A protein surface that mixes charged side chains, nonpolar groups and exposed backbone poses a chemical problem: a binder must cover the nonpolar parts while replacing the water it strips from the polar ones. The surface here belonged to a DUF2087 domain-containing protein from Syntrophomonas, and the binder was a nanobody. All structures and outcomes below were predicted by a model, not measured, and real binding may differ.

Target sequence: MENKKIISRENFIKRLLNIFLRSGLSEFPSDYTNLHVLLKSAILTLDKTAIFSEKEINRNLDYWISNISNLTPMKDIDHVTLRRMLVDAGYLTRNRDGSCYQVSLSGDGQPVFDDAIEQVDVIAVIKSEREEIARRKREYMEKLNSP

Starting nanobody: QVQLQESGGGLVQAGGSLRLSCAASGNTSGIALMGWYRQAPGKERELVASILRDYGGYYADSVKGRFTISRDNAKNTVYLQMNSLKPEDTAVYYCAARLSSRDFDTPGRGGGFDYWGQGTQVTVSS

In silico complex, binder last:
Amino acid sequence: MENKKIISRENFIKRLLNIFLRSGLSEFPSDYTNLHVLLKSAILTLDKTAIFSEKEINRNLDYWISNISNLTPMKDIDHVTLRRMLVDAGYLTRNRDGSCYQVSLSGDGQPVFDDAIEQVDVIAVIKSEREEIARRKREYMEKLNSP
Amino acid sequence: QVQLQESGGGLVQAGGSLRLSCAASGNTSGIALMGWYRQAPGKERELVASILRDYGGYYADSVKGRFTISRDNAKNTVYLQMNSLKPEDTAVYYCAARLSSRDFDTPGRGGGFDYWGQGTQVTVSS
């Protein structure tokens, strides 16, 4: 078995923040690792043991998109587009008639994620970094106004 | 059913270039991921590069900067451009493809490849 590089929790969070906090998200990243970090982050909130109807998976993904959109602009990626990419990249398995979805096991064609990533609260991480950026900007502006 | 046919292998001097092609035929509309594996003598098969539809490709560290994977959707063909070839690149190269839709009752297939080509030999002489 050929070992791939493992994406650490720290690298995952760094990439996650770069994806969501720079200028908003209008399309999927073209970079392989960033694409998979985004896709992994979307499935972290899904029940790994559940079988979802199409309606249920759409609701879950739309909820995730809504939460991200409250924190940073997320343009032109809707829940249908996200669902299709999750299936194509192997994070969701869709049955032949499209009636059922479930979270997939990792495998070839995906990076290997450190198990510690399963504990990452994506929304909290993004929110915390937004607040820190705002704090640093206020401090910088205060320094510019200091004699 | 999907059938994969590799071509473009051969013998080349170190520092040279080759372009592998993999033509997919049959029911190809459901193919999401295509990739290239290689197996050198005495070694395990390793994923060299893969491409997910129109998005960026994965590359093994040993080939980054030298190999480029690309896809021509009109021809249902994936390519591997191999530049600056080294003797260590000597292997049989296999094309592989993964479908978007899969049966739930096939455990462990979530990230695997569904179809494989016959392989094409690449030999890099020093």
């Amino acid at each position: 078995m050929e070992n791939k590089k493992i994406i650490s929790r720290e690298n995952f969070i760094k990439r996650l923040l770069n994806i969501f906090l720079r200028s908003g998200l209008s399309e999927f990243p073209s970079d392989y690792t960033n694409l998979h970090v985004l896709l992994k982050s979307a499935i972290l909130t899904l029940d790994k043991t559940a079988i979802f109807s199409e309606k249920e998976i759409n609701r879950n993904l739309d909820y995730w998109i809504s939460n991200i959109s409250n924190l940073t602009p997320m343009k032109d990626i809707d829940h249908v587009t996200l669902r299709r990419m999750l299936v194509d990249a192997g994070y969701l398995t869709r049955n032949r008639d499209g009636s059922c979805y479930q979270v997939s096991l990792s495998g070839d064609g995906q990076p290997v994620f450190d198990d510690a990533i399963e504990q990452v609260d994506v929304i909290a991480v993004i929110k915390s970094e937004r607040e820190e950026i705002a704090r640093r900007k206020r401090e910088y502006m205060e320094k510019l106004n200091s004699p | 059913q999907v059938q994969l046919q590799e071509s473009g292998g051969g013998l080349v001097q170190a520092g040279g270039s080759l372009r592998l092609s993999c033509a997919a035929s049959g029911n190809t509309s459901g193919i999401a991921l295509m990739g290239w594996y290689r197996q050198a003598p005495g070694k395990e098969r390793e994923l060299v590069a893969s491409i997910l539809r129109d998005y960026g490709g994965y590359y093994a560290d040993s080939v980054k900067g030298r190999f480029t994977i690309s896809r021509d959707n009109a021809k249902n063909t994936v390519y591997l451009q191999m530049n600056s070839l080294k003797p260590e690149d000597t292997a049989v190269y296999y094309c592989a493809a993964r479908l978007s839709s899969r049966d739930f009752d096939t455990p462990g297939r979530g990230g695997g490849f569904d179809y494989w080509g016959q392989g094409t030999q690449v030999t890099v002489s020093s």

Numbering is sequential along each chain, and every edited residue belongs to the binder. Initially, CDR2 lay against target Phe28, Tyr32, Leu35, Met85 and Asp88, while CDR3 reached target Thr93 to Gln102 and the loop around Asp108.

## Position 50

The first edit was Ser50 to Thr in CDR2, where the serine grazed target Gly109. Predicted binding was unchanged, and the starting design remained the running best. Threonine sat more closely against Gly109, but one extra methyl group apparently added little.

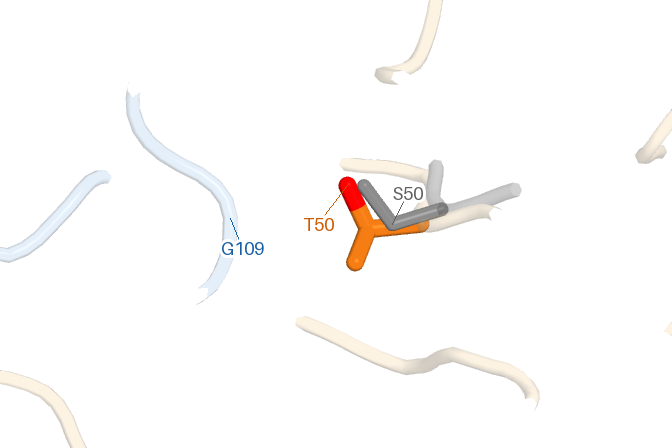
Ser50 to Thr beside target Gly109, with the old side chain gray, the new one orange and target residues blue. These views use one predicted model apiece and draw its polar contacts as dashes; the discussion ignores those that don't recur across predictions.

## Positions 58, 98, 104 and 111

This variant combined Tyr58 to Phe in CDR2 with Arg98 to Met, Phe104 to Leu and Gly111 to Met in CDR3. Tyr58 had rested on target Tyr32, and Phe104 on the target surface around Thr93 and Tyr101. Arg98 had hydrogen-bonded to the backbone of target Asp88, Ala89 and Asp108, and Gly111 to that of Asp108.

The calculation strongly disfavored the variant and could not place it reliably. Methionine cannot reproduce arginine's hydrogen bonds, but no single edit could be blamed.

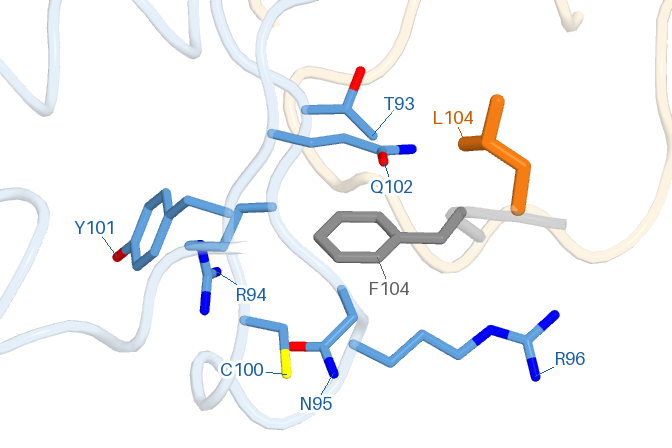
Phe104 to Leu, overlaid on the earlier pose, with target Thr93 to Arg96 and Cys100 to Gln102.

## Position 56

Gly56 in CDR2, which lightly contacted target Ser30 and Tyr32, became Lys. The result was a large predicted loss, with no dependable binding arrangement. The loop may have lacked room for a side chain, or needed a backbone shape that glycine adopts most easily.

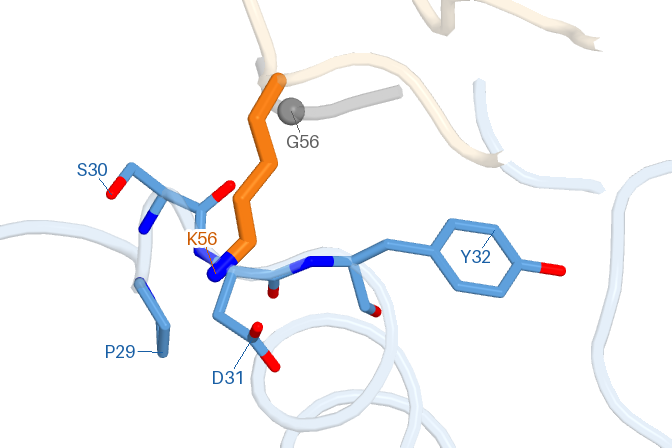
Gly56 to Lys, overlaid on the earlier pose, with target Pro29 to Tyr32.

## Position 111

The next edit was Gly111 to Asn, at the CDR3 residue that shared a backbone hydrogen bond with target Asp108. Predicted binding improved, making this the running best. Asparagine hydrogen-bonded to target Gln110 and the backbone of Gly90 and Leu105, and lay against Gly90, Ser106 and Gly107. Its amide, both donor and acceptor, probably suited this polar patch.

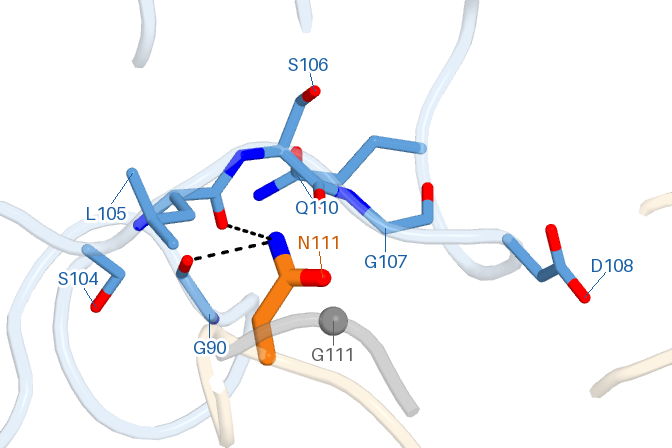
Gly111 to Asn with target Gly90, Ser104 to Asp108 and Gln110.

## Positions 54, 57, 103 and 112

Asp54 to Lys and Gly57 to Lys in CDR2 were combined with Asp103 to Tyr and Gly112 to Ser in CDR3. Asp103 had lain against target Arg96 and Gly57 had brushed target Tyr32; the others had no persistent contact. A large predicted gain made this variant the running best.

The nanobody shifted on the target. Lys57 formed backbone hydrogen bonds with target Ser30 and Tyr32, and Tyr103 spread over target Arg94, Asn95 and Arg96. Ser112 grazed target Asp108 and Gly109, while Lys54 found no lasting partner. Binder Gly56 gained a backbone hydrogen bond with target Pro29, and binder Leu52 and Tyr55 reached target Leu35 and Glu27, respectively. Hydrogen bonds from binder Tyr37 to target Asp108, Ser101 to target Arg94, and Asn111 to target Leu105 disappeared. Backbone pairing and broader aromatic contact may have outweighed these losses, although the credit belonged to the edits as a group.

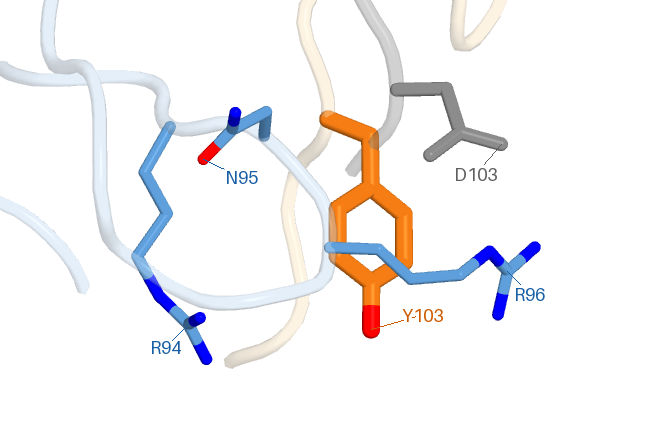
Asp103 to Tyr with target Arg94, Asn95 and Arg96.

## Position 110

Gly110 in CDR3, in slight contact with target Asp108, became Ala. The calculation showed no clear preference, so the glycine stayed. Alanine touched Asp108 just as lightly, suggesting a peripheral position.

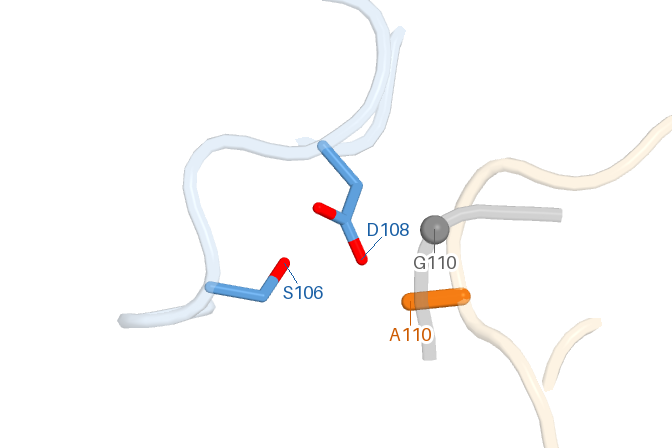
Gly110 to Ala near target Ser106 and Asp108, with the old binder overlaid on the new pose.

## Position 101

Ser101 to Pro altered a CDR3 residue that by now had no steady partner. The edit was expected to enhance affinity and joined the running best. Proline settled against target Arg94, and binder Asn111 gained contact with target Asp108. The compact ring may also have steadied the loop beside binder Arg102, which had paired with the backbone of target Arg94 in the starting design.

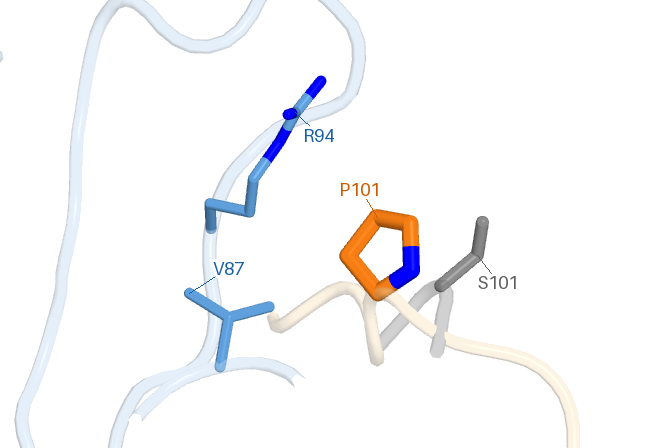
Ser101 to Pro with target Val87 and Arg94.

## Position 54

Lys54 to Thr replaced a CDR2 residue that only skimmed target Glu27. Predicted binding was sharply reduced, and the model found no convincing pose. So slight a contact did not explain the loss. Attraction to Glu27 or an effect on loop shape may have mattered, although earlier designs had docked with aspartate here.

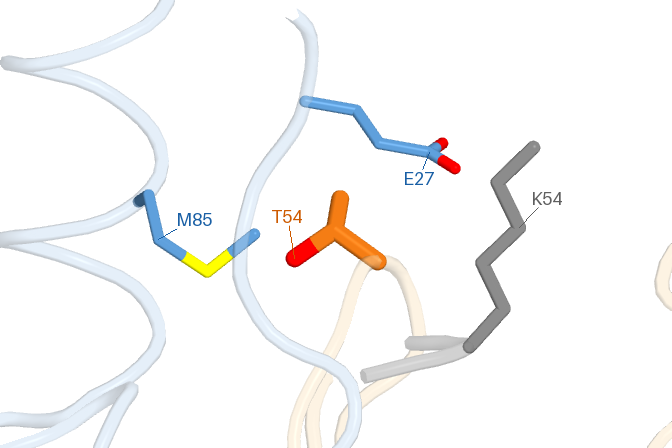
Lys54 to Thr, overlaid on the earlier pose, with target Glu27 and Met85.

## Position 52

Leu52 in CDR2, nestled against target Met85, Asp88 and Ala89, became Phe. This edit was expected to hurt and was not kept. Phenylalanine retained those neighbors and added target Leu35, while binder Ser100 gained a hydrogen bond to the backbone of target Asp88. However, binder Tyr55 left target Pro29, Pro101 moved from target Arg94 to Val87, and Arg102 lost its backbone bond to Arg94, although Tyr103 now touched that residue. The bulkier ring probably displaced both loops.

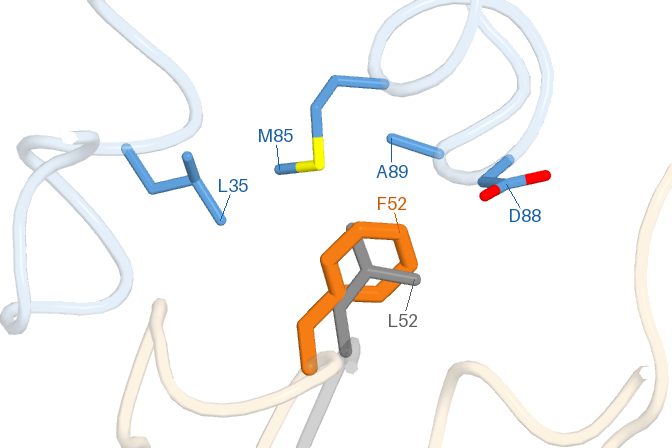
Leu52 to Phe with target Leu35, Met85, Asp88 and Ala89.

## Position 101 again

Binder Pro101, resting on target Arg94, was changed to Tyr. The calculation disfavored the edit, and proline was retained. Tyrosine also lay against Arg94, but binder Ser100 lost its close fit against target Asp88. Since proline outperformed both serine and tyrosine, its restraint of the backbone may have mattered more than contact alone.

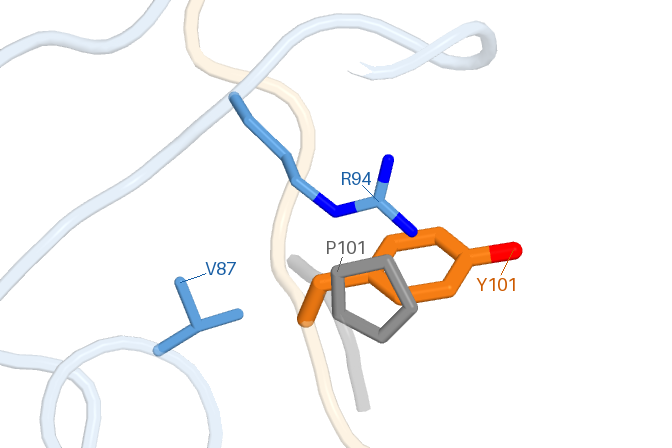
Pro101 to Tyr with target Val87 and Arg94.

## Position 104

Phe104 to Tyr added a hydroxyl to the CDR3 ring that covered target Thr93, Arg94, Asn95, Cys100 and Tyr101. Predicted binding stayed about level, and phenylalanine remained. Tyrosine kept the backbone hydrogen bond to Arg94 and most neighbors, trading target Tyr101 for Gln102. The shared ring seemed to do the work.

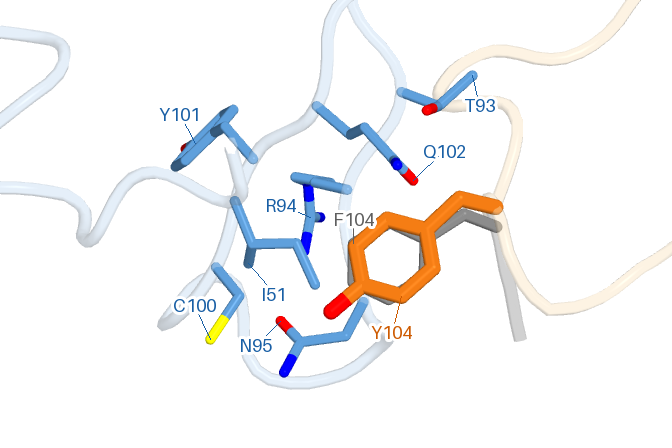
Phe104 to Tyr with target Ile51, Thr93 to Asn95 and Cys100 to Gln102.

## Position 111 again

Asn111, now lying against target Asp108, became Lys. There was neither a clear predicted gain nor a loss, so asparagine stayed. Despite its opposite charge, lysine only brushed Asp108, while binder Ser112 gained a hydrogen bond to it. These changes may have offset each other.

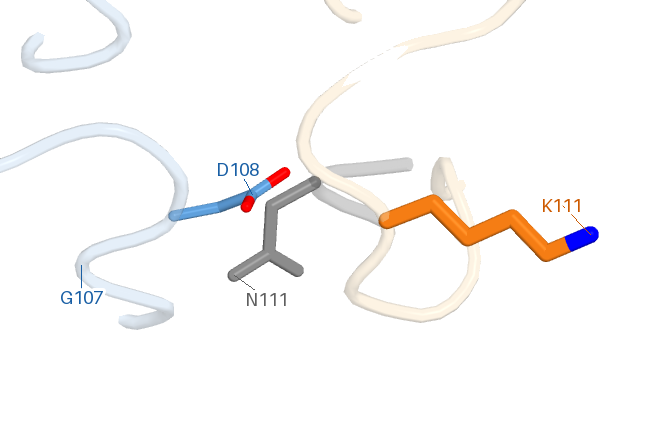
Asn111 to Lys with target Gly107 and Asp108.

## Position 55

Tyr55 to Pro replaced the CDR2 ring that contacted target Glu27, Phe28, Pro29 and Met85. A large loss of affinity was predicted, and no reliable pose emerged. Proline probably could not span this patch and may have distorted the adjoining backbone.

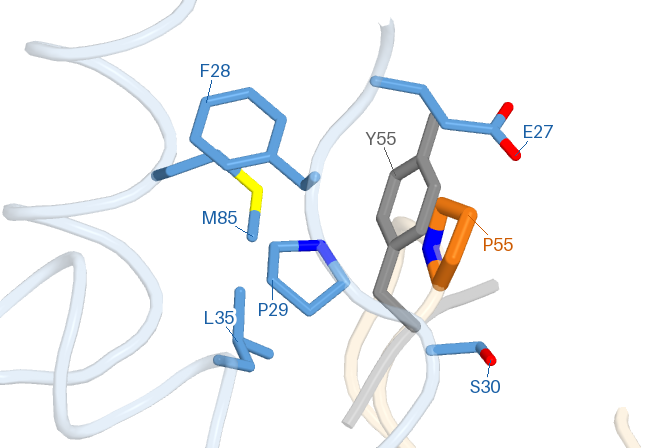
Tyr55 to Pro with target Glu27 to Ser30, Leu35 and Met85.

## Position 52 again

Leu52, still against target Met85, Asp88 and Ala89, was changed to Lys. The calculation heavily disfavored this variant and could not dock it with confidence. Burying a charge among nonpolar groups likely cost more than nearby Asp88 could repay. With the phenylalanine result, this suggested a site selective for both size and polarity.

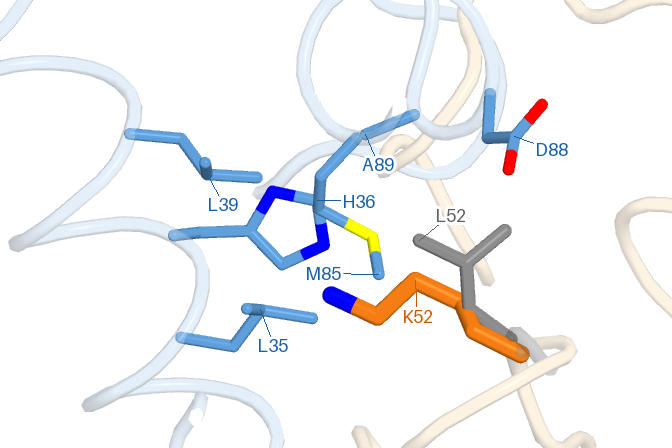
Leu52 to Lys, overlaid on the earlier pose, with target Leu35, His36, Leu39, Met85, Asp88 and Ala89.

## Position 56 again

Gly56, now hydrogen-bonded through its backbone to target Pro29 and Ser30, became Ala. This was expected to reduce affinity greatly, and glycine was kept. Alanine contacted target Leu35, but the backbone bonds vanished and binder Tyr55 lost target Glu27 and Pro29. As with lysine, a side chain seemed incompatible with the loop's close approach.

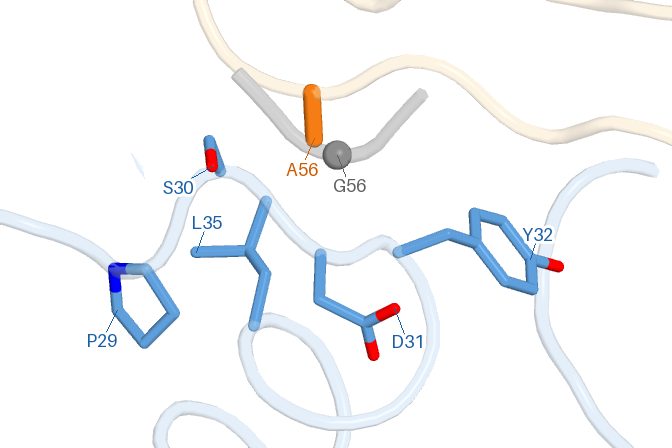
Gly56 to Ala with target Pro29 to Tyr32 and Leu35.

## What the target wants from a binder

The best design overall carried Asp54 to Lys, Gly57 to Lys, Ser101 to Pro, Asp103 to Tyr, Gly111 to Asn and Gly112 to Ser. Its predicted binding was far better than the starting nanobody's, and its interface was modelled with confidence.

Final nanobody: QVQLQESGGGLVQAGGSLRLSCAASGNTSGIALMGWYRQAPGKERELVASILRKYGKYYADSVKGRFTISRDNAKNTVYLQMNSLKPEDTAVYYCAARLSPRYFDTPGRGNSFDYWGQGTQVTVSS

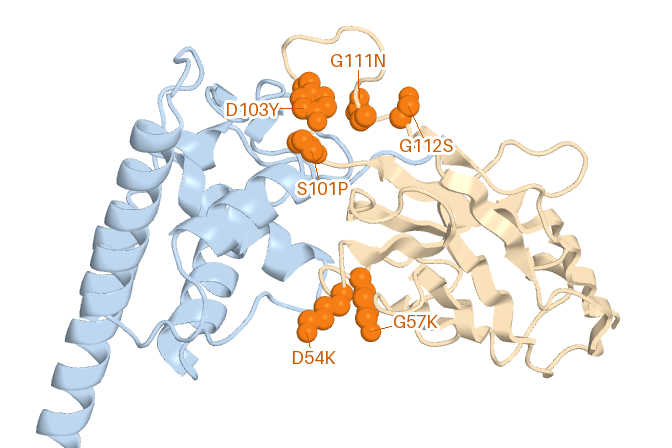
The final complex, with the target pale blue, the binder pale orange and side chains differing from the start as orange spheres.

In CDR2, the predictions favored a medium-sized nonpolar residue at 52, tyrosine at 55 and glycine at 56, with the backbone of 56 and 57 paired to the target's Pro29 to Tyr32 segment. Lysine was preferred to threonine at 54, for uncertain reasons. In CDR3, they favored proline at 101 and accepted either phenylalanine or tyrosine at 104, beside backbone pairing with target Arg94. Tyr103 was supported only as part of a combination. Binder Arg53, Arg98 and Ser100 supplied polar partners for target Asp88, though none was tested alone.

Binder positions 50 and 110 tolerated an added methyl, and 111 accepted asparagine or lysine. The changes that the predictions argued against were a side chain at 56, extra bulk or charge at 52, proline at 55, threonine at 54 and tyrosine at 101.